# Recognition of ribosomal protein S30 by a nanobody

The starting design was a 112-residue nanobody modelled against 30S ribosomal protein S30 from Colwellia sp. MT41.

Target sequence: MKIKISGHHVEITEGIKQSIENKFAKISKHYPSIMTLNSTITVEPHIQKLEVTTLYEGEKVTVNASDKQLYVAIAKVAKKLQVALARRKGVLSAKFNNKFVVQQTDLSQLS

Starting binder: EVQLVESGGGLVQAGGSLRLSCVASGISVSSFAWAWYRQPPGNERDWVATITSKKLWYADSVKGRFTVSRDNAKNTLYLQMNSLEPEDTATYYCWDMFRNIWGQGTLVTVSS

Predicted structure:
Amino acid sequence: MKIKISGHHVEITEGIKQSIENKFAKISKHYPSIMTLNSTITVEPHIQKLEVTTLYEGEKVTVNASDKQLYVAIAKVAKKLQVALARRKGVLSAKFNNKFVVQQTDLSQLS
Amino acid sequence: EVQLVESGGGLVQAGGSLRLSCVASGISVSSFAWAWYRQPPGNERDWVATITSKKLWYADSVKGRFTVSRDNAKNTLYLQMNSLEPEDTATYYCWDMFRNIWGQGTLVTVSS
């Protein structure tokens, strides 16, 4: 998984890149079909904003978070992304389970 | 392992100047963004200034009087305070905006 990082009002250092990569390592492991994450960091005097966009199973997923410190904003975004990806995965599983329920209902009607 | 140590505080007459230093160890002052905050006696911490590689911001109450800077070779963040007023009396903290690391603070007292 490749992580592209851009910054507004700040240059992206290797330390920032490594912190983002470390926080997203679980997502890379559990969602290997994700090829690229696009990350944007915006610094304001009191608040750090992070937005991450990716493509998962044909759907564009965008999450964002803010905090007084970047390290927490990264953790919040990583958690929000994991929740959003898990929800998309659950929708696919629910469609499979709905096919089973429909088939079972049809069998009950025939019996 | 990561430490921030402020120094340079003290007693000064109104209209005077002080330069505060924040020496970092275990982390670079160029790593992301850094701030100075101050805590007046009996009050909450107030934002003073923020510095990144590209931008400087100051609270309205200190614009034109305070200047923040960095010395990457000494791994030190500075706050130059000029034209000090009694309301600038506070404990001053440097803050690492990346990892939420605060120094212990340095007391500045401005007498009238």

Every structure and binding outcome here came from computation, not experiment. Numbering runs sequentially along each chain, without an antibody scheme.

The binder's CDR1 set Phe32 into a largely hydrophobic patch formed by target Val10, Ile16, Ile41, Val43, Gln48 and Leu70. In CDR2, Thr52 and Ser53 hydrogen-bonded to the target backbone at His9 and Glu11, while binder Thr50, Trp57 and framework Trp47 surrounded target Pro45. CDR3 paired its backbone with that of target Leu70 and Tyr71. This design was the first template, and each variant was compared with the template then current.

## F32P/T52G/S53T

Should F32P/T52G/S53T be made, the model predicted, recognition would deteriorate sharply. No reliable pose emerged. Losing both the aromatic ring and the hydroxyl bonded to target His9 offered a plausible explanation.

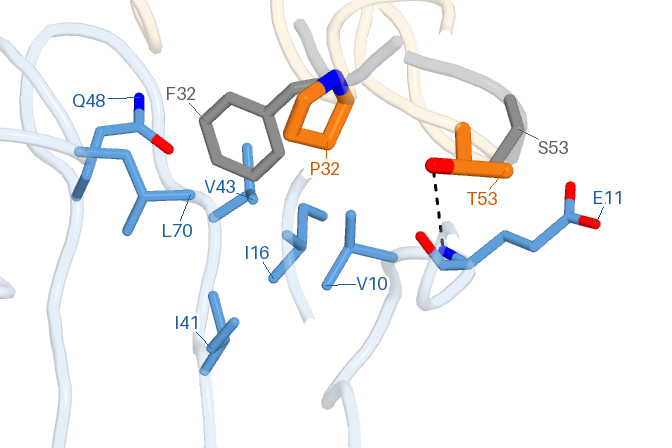
F32P/S53T near target Val10, Glu11 and Ile16, with old side chains gray, new ones orange and target residues blue. In every panel, a dashed line is a polar contact in that particular model; the description keeps to bonds found in a majority of the models.

## W34Y/W57F

W34Y/W57F was a probable wash in predicted binding, so the template stayed. Binder position 34 made no consistent contact either way. Phe57 still lay against target His9 and Pro45 but lost Val43, while binder Tyr37 and Phe98 gained hydrogen bonds to target His46 and Leu70, respectively. A smaller aromatic ring apparently sufficed.

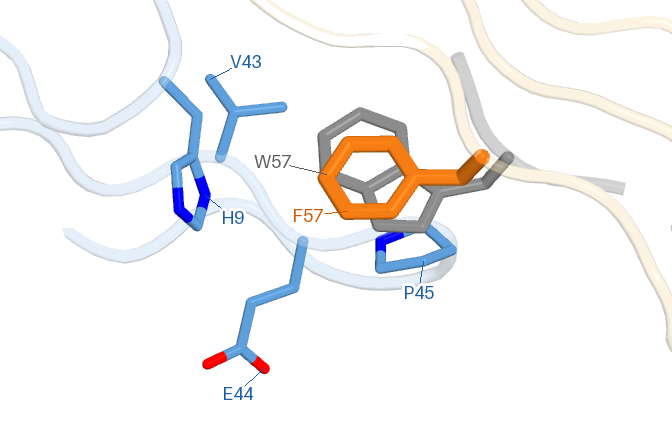
W57F beside target His9, Val43 and Pro45.

## F32M/S53K/W57T

F32M/S53K/W57T, applied to the template, yielded a far looser predicted binder. The model could not place it with confidence, perhaps because two broad rings touching target Val43 had gone at once.

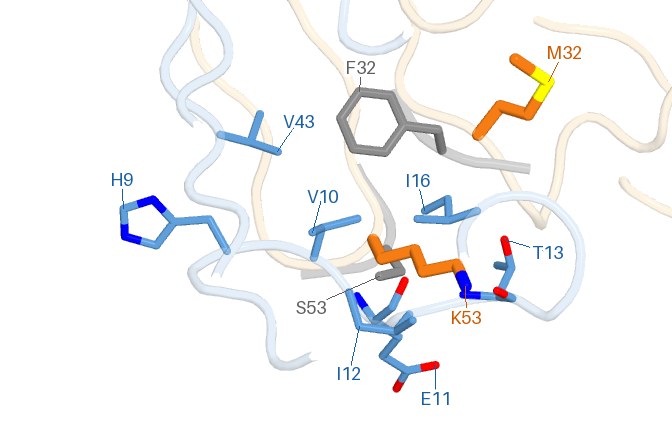
F32M/S53K overlaid on the template's pose, near target Glu11, Ile16 and Val43.

## S30Q/W57M

Once S30Q/W57M was introduced, predicted binding became much weaker, with no dependable pose. Binder Ser30 had only grazed target Thr13, so suspicion fell more on replacing the flat indole beside target His9 and Pro45 with flexible methionine, though neither change was isolated.

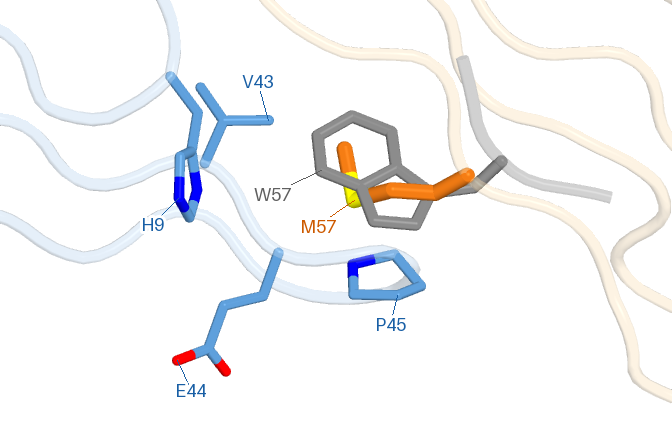
W57M beside target His9, Val43 and Pro45.

## F32V/T52I/K54W

The model suggested that F32V/T52I/K54W left affinity far lower. Its placement was uncertain. Valine was possibly too short for the hydrophobic patch, and isoleucine lacked the hydroxyl that had engaged target His9.

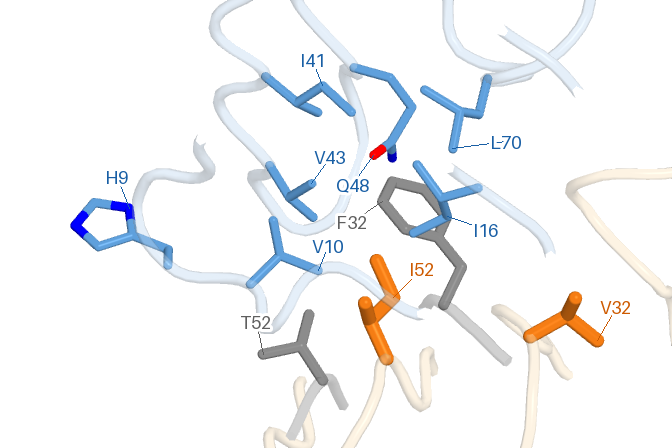
F32V/T52I near target His9, Val10 and Val43.

## F32Y/M97S

With F32Y/M97S, recognition was expected to improve, and this variant became the template. Binder Tyr32 kept the old ring's packing and added a hydrogen bond to target Gln48. Binder Ser97 preserved the backbone bond to target Leu70, although binder Asn100 lost its bond to target Gln69. Tyrosine seemed suited to a greasy patch with a polar edge, but the credit could not be divided.

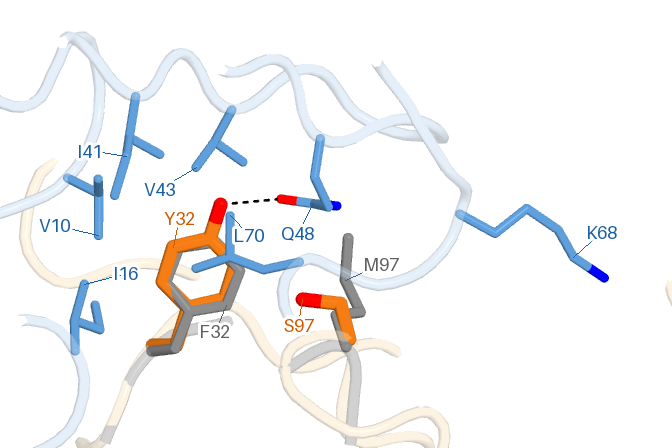
F32Y/M97S near target Val43, Gln48 and Leu70.

## Y32W/A33F/K55V

For Y32W/A33F/K55V, the forecast was severe impairment. No trustworthy pose remained. Binder Ala33 had merely brushed target Val43, and enlarging two adjacent side chains may have crowded that surface.

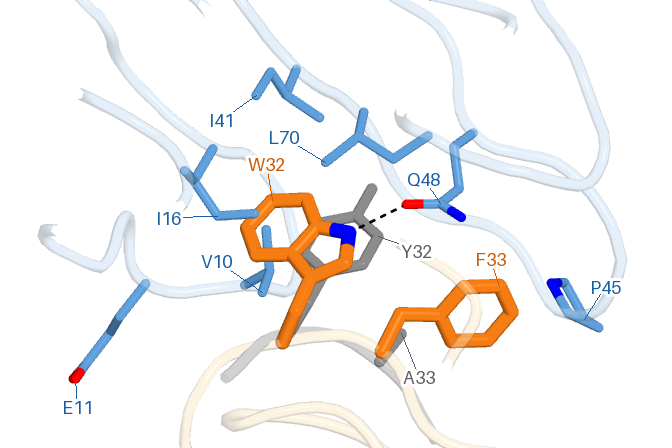
Y32W/A33F near target Val10, Pro45 and Gln48.

## S31P/S53R

Applying S31P/S53R yielded a much looser binder in the model, without a settled pose. The two serines had hydrogen-bonded to target Thr13 and Glu11. Proline may have distorted the binder's backbone, or arginine may have been too long for a close polar contact.

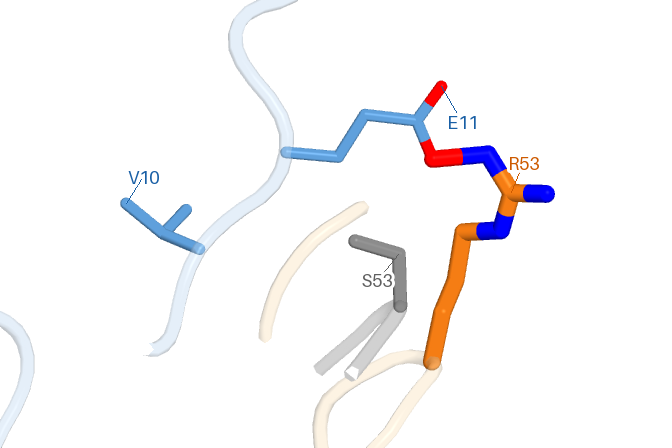
S53R beside target Val10 and Glu11.

## T50F/S97A/N100T

Once T50F/S97A/N100T was introduced, predicted binding became tighter, and all three changes were carried forward. Binder Phe50 gave up a hydrogen bond to target Pro45 but still rested against it, as aromatic rings often do with proline. Binder Ala97 gained packing against target Gln48, binder Thr100 formed a backbone hydrogen bond to target Gln69, and binder Phe98 met target Tyr71 more closely. Together these gains apparently outweighed the lost bond.

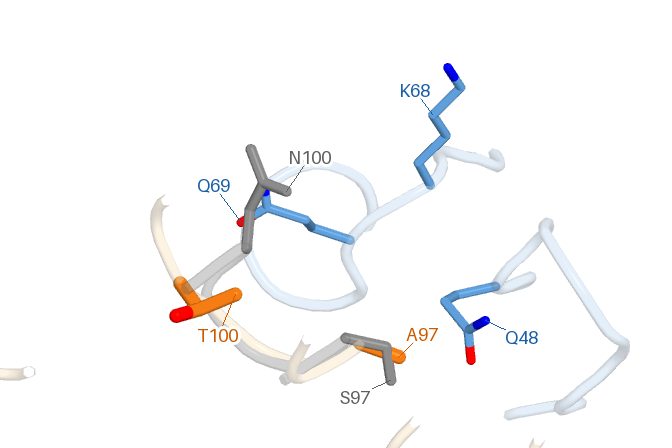
S97A/N100T beside target Gln48, Lys68 and Gln69.

## F50R/A97G

The model put affinity lower after F50R/A97G. Arginine restored the hydrogen bond to target Pro45, but glycine lost the packing against target Gln48, and binder Phe98 lost a backbone bond to target Leu70. Added charge or a floppier CDR3 could have been responsible.

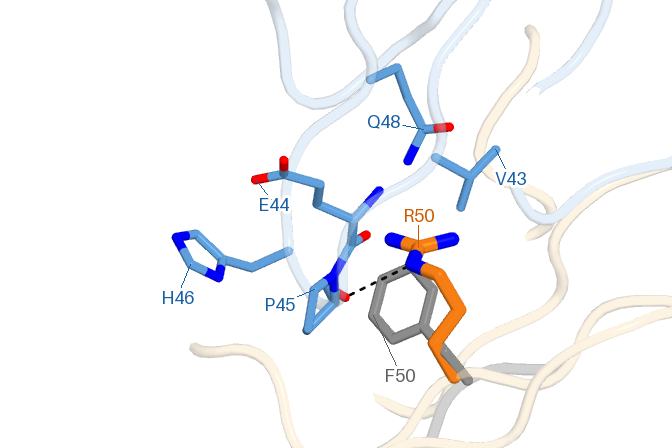
F50R near target Val43, Glu44 and Pro45.

## Y32W/W57R/W95T

Should Y32W/W57R/W95T be made, recognition was predicted to deteriorate greatly. The pose was unresolved. Three aromatic contacts had been altered together, including that of binder Trp95 with target Lys68 and Gln69, so no single cause stood out.

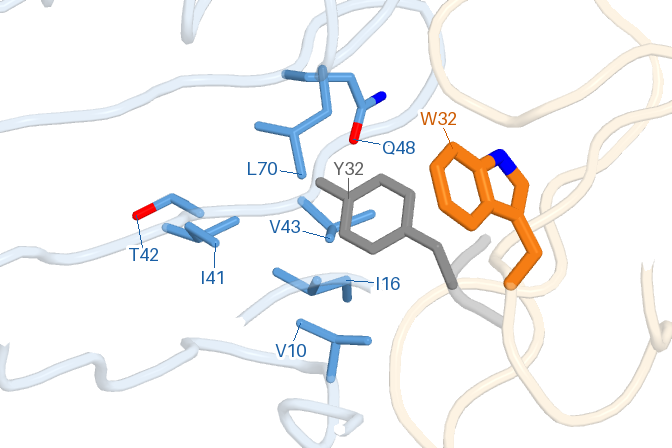
Y32W overlaid on the template's pose, near target Ile41, Gln48 and Leu70.

## T52I/W57F

T52I/W57F meant a probable large impairment of modelled binding, and no convincing pose was found. Since W57F had been tolerated earlier, the likelier cause was isoleucine, which added bulk and could not hydrogen-bond to the backbone of target His9.

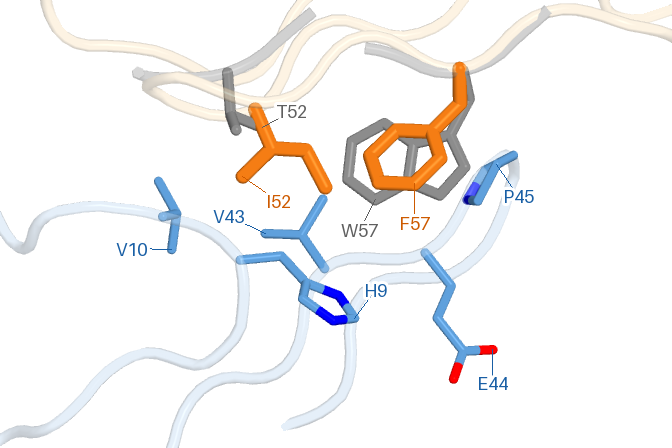
T52I/W57F overlaid on the template's pose, near target His9, Val10 and Pro45.

## F50T/K54W

F50T/K54W yielded a looser predicted binder. Threonine regained its bond to the backbone of target Pro45 but no longer packed there, while tryptophan touched target His9, Val10 and Glu11 as lysine had. Lost packing, or lost positive charge near target Glu11, may have mattered.

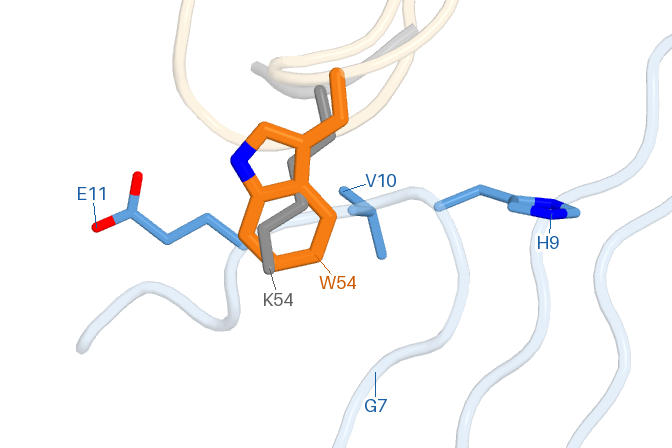
K54W beside target His9, Val10 and Glu11.

## F50T/K55N/W57E

Once F50T/K55N/W57E was introduced, the binder became far weaker in the prediction and could not be reliably positioned. Stripping two rings from around target Pro45 probably hurt, as might bringing a carboxylate near target Glu44.

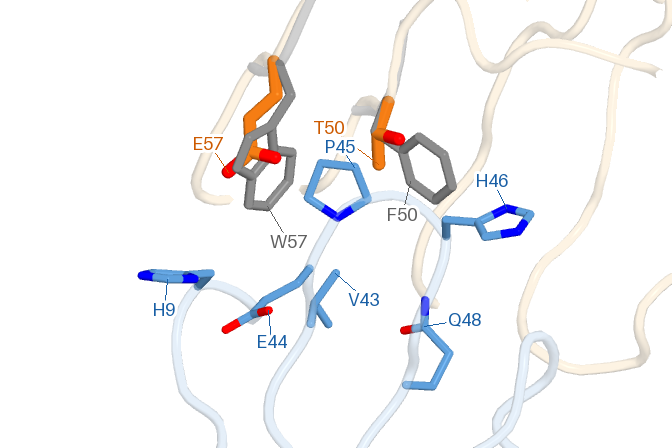
F50T/W57E overlaid on the template's pose, near target His9, Glu44 and Pro45.

## Y32M/K55Y/F98H

The model suggested that Y32M/K55Y/F98H left affinity much lower. No clear pose survived. Binder Tyr32 and Phe98 had both leaned on target Leu70, which methionine and the more polar histidine perhaps covered poorly.

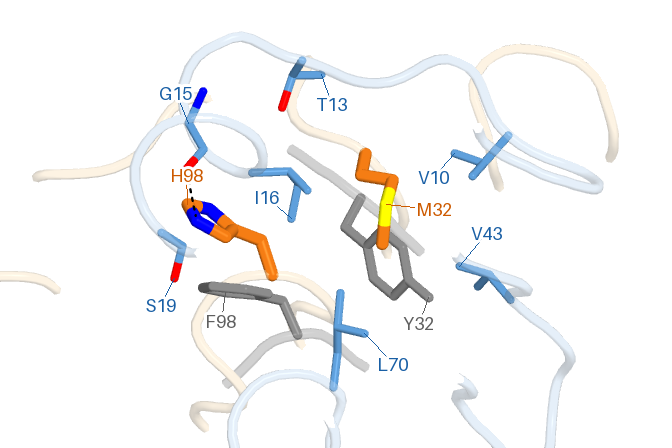
Y32M/F98H near target Ile16, Ser19 and Leu70.

## F50M/A97I

With F50M/A97I, recognition was expected to deteriorate steeply. Methionine spread across target Val43, Glu44 and Pro45, and isoleucine kept alanine's contacts. However, binder Tyr32, Trp57 and Trp95 lost packing against target Gln48, Val43 and Lys68, respectively. The branched isoleucine may have displaced its neighbours.

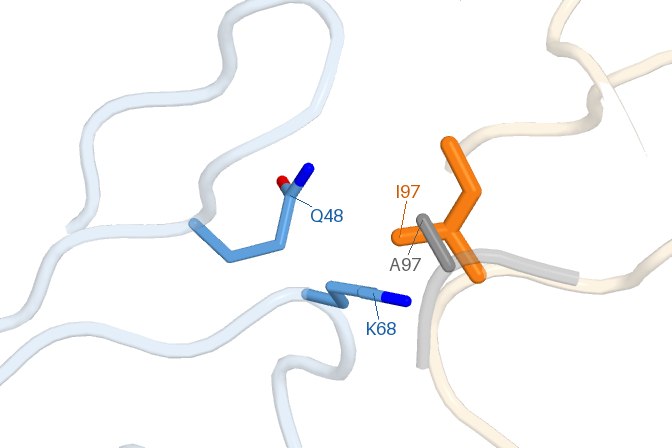
A97I beside target Gln48 and Lys68.

## Y32W/A97T

The computed verdict on Y32W/A97T was major impairment. Both new residues hydrogen-bonded to target Gln48 but ceased packing against it, and binder Trp57 ceded target Val43 to binder Phe50. Crowding was possible, though the contacts did not explain so large a decline.

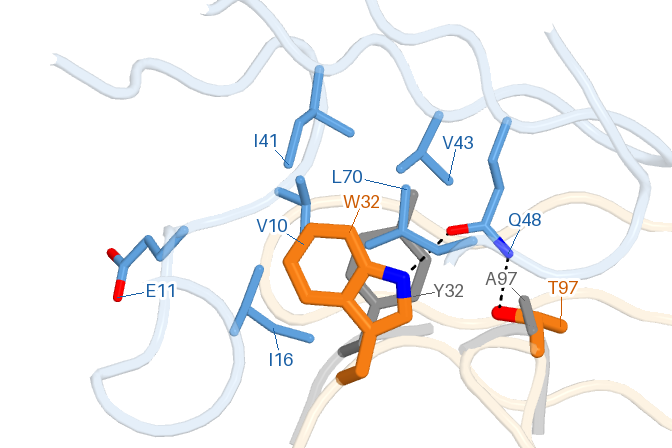
Y32W/A97T near target Ile16, Gln48 and Leu70.

## S31N/A97M/T100N

S31N/A97M/T100N, applied to the template, yielded looser predicted binding. Binder Asn31 added a hydrogen bond to target Thr13, while binder Asn100 exchanged its backbone bond to target Gln69 for packing. Methionine lost alanine's contact with target Gln48, and binder Trp47 slipped off target Pro45, hinting at a poorer fit.

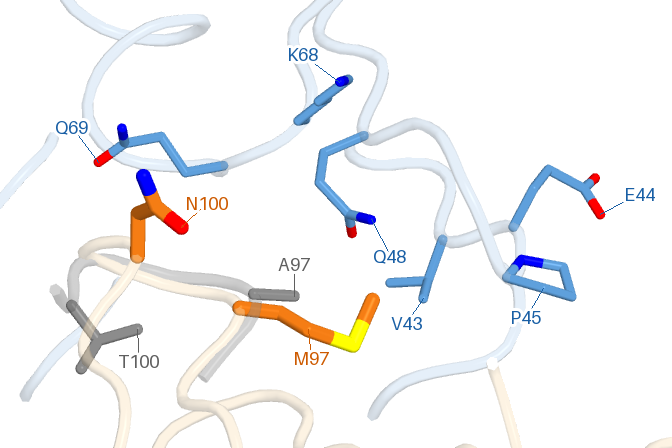
A97M/T100N near target Gln48, Lys68 and Gln69.

## S31N/T100N

Once S31N/T100N was introduced, predicted binding became tighter, and both changes were kept. The asparagines behaved as in the preceding variant, which singled out A97M as the liability there. Binder Phe50 extended to target Val43 and Glu44, though binder Trp57 and Ala97 lost target Val43 and Gln48, respectively. The extra bond to target Thr13 plausibly helped, but neither asparagine was tested alone.

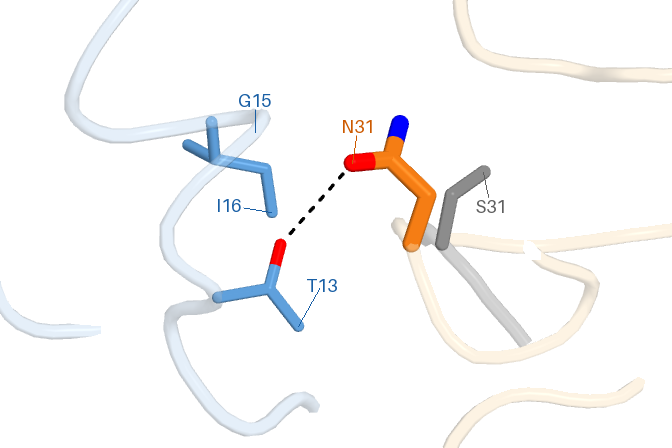
S31N beside target Thr13, Gly15 and Ile16.

## The resulting design: S31N/F32Y/T50F/M97A

That last variant was the best overall, with a confidently modelled interface and predicted binding far better than at the start. Binder position 100 had returned to its original asparagine.

Final binder: EVQLVESGGGLVQAGGSLRLSCVASGISVSNYAWAWYRQPPGNERDWVAFITSKKLWYADSVKGRFTVSRDNAKNTLYLQMNSLEPEDTATYYCWDAFRNIWGQGTLVTVSS

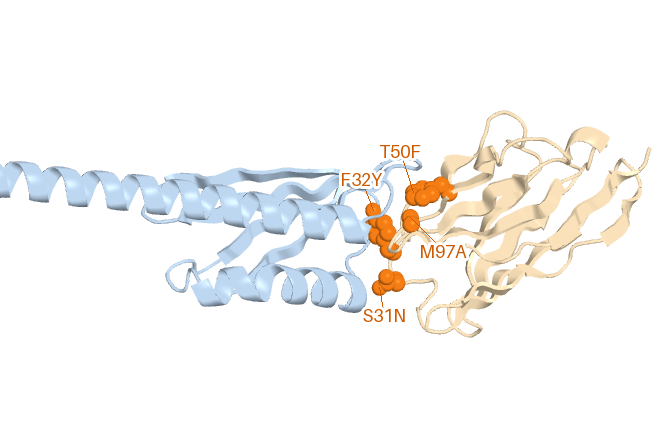
The final complex, with the target pale blue, the binder pale orange and side chains differing from the start as orange spheres.

## What the target asked of a binder

The predictions favored tyrosine at binder position 32, covering the hydrophobic patch while bonding to target Gln48, with asparagine at binder position 31 engaging target Thr13. They favored aromatic rings at binder positions 47, 50 and 57 around target Pro45, and small hydroxyl-bearing residues at binder positions 52 and 53 against the backbone of target His9 and Glu11. In CDR3, compact Ala97 and aromatic Phe98 accompanied backbone pairing with target Leu70 and Tyr71.

Disfavored variants carried tryptophan or nonaromatic residues at binder position 32, isoleucine at 52, long basic side chains at 53, nonaromatic residues at 57, or glycine or bulkier residues in place of Ala97. Because the changes came in groups, most of these preferences remained inferences.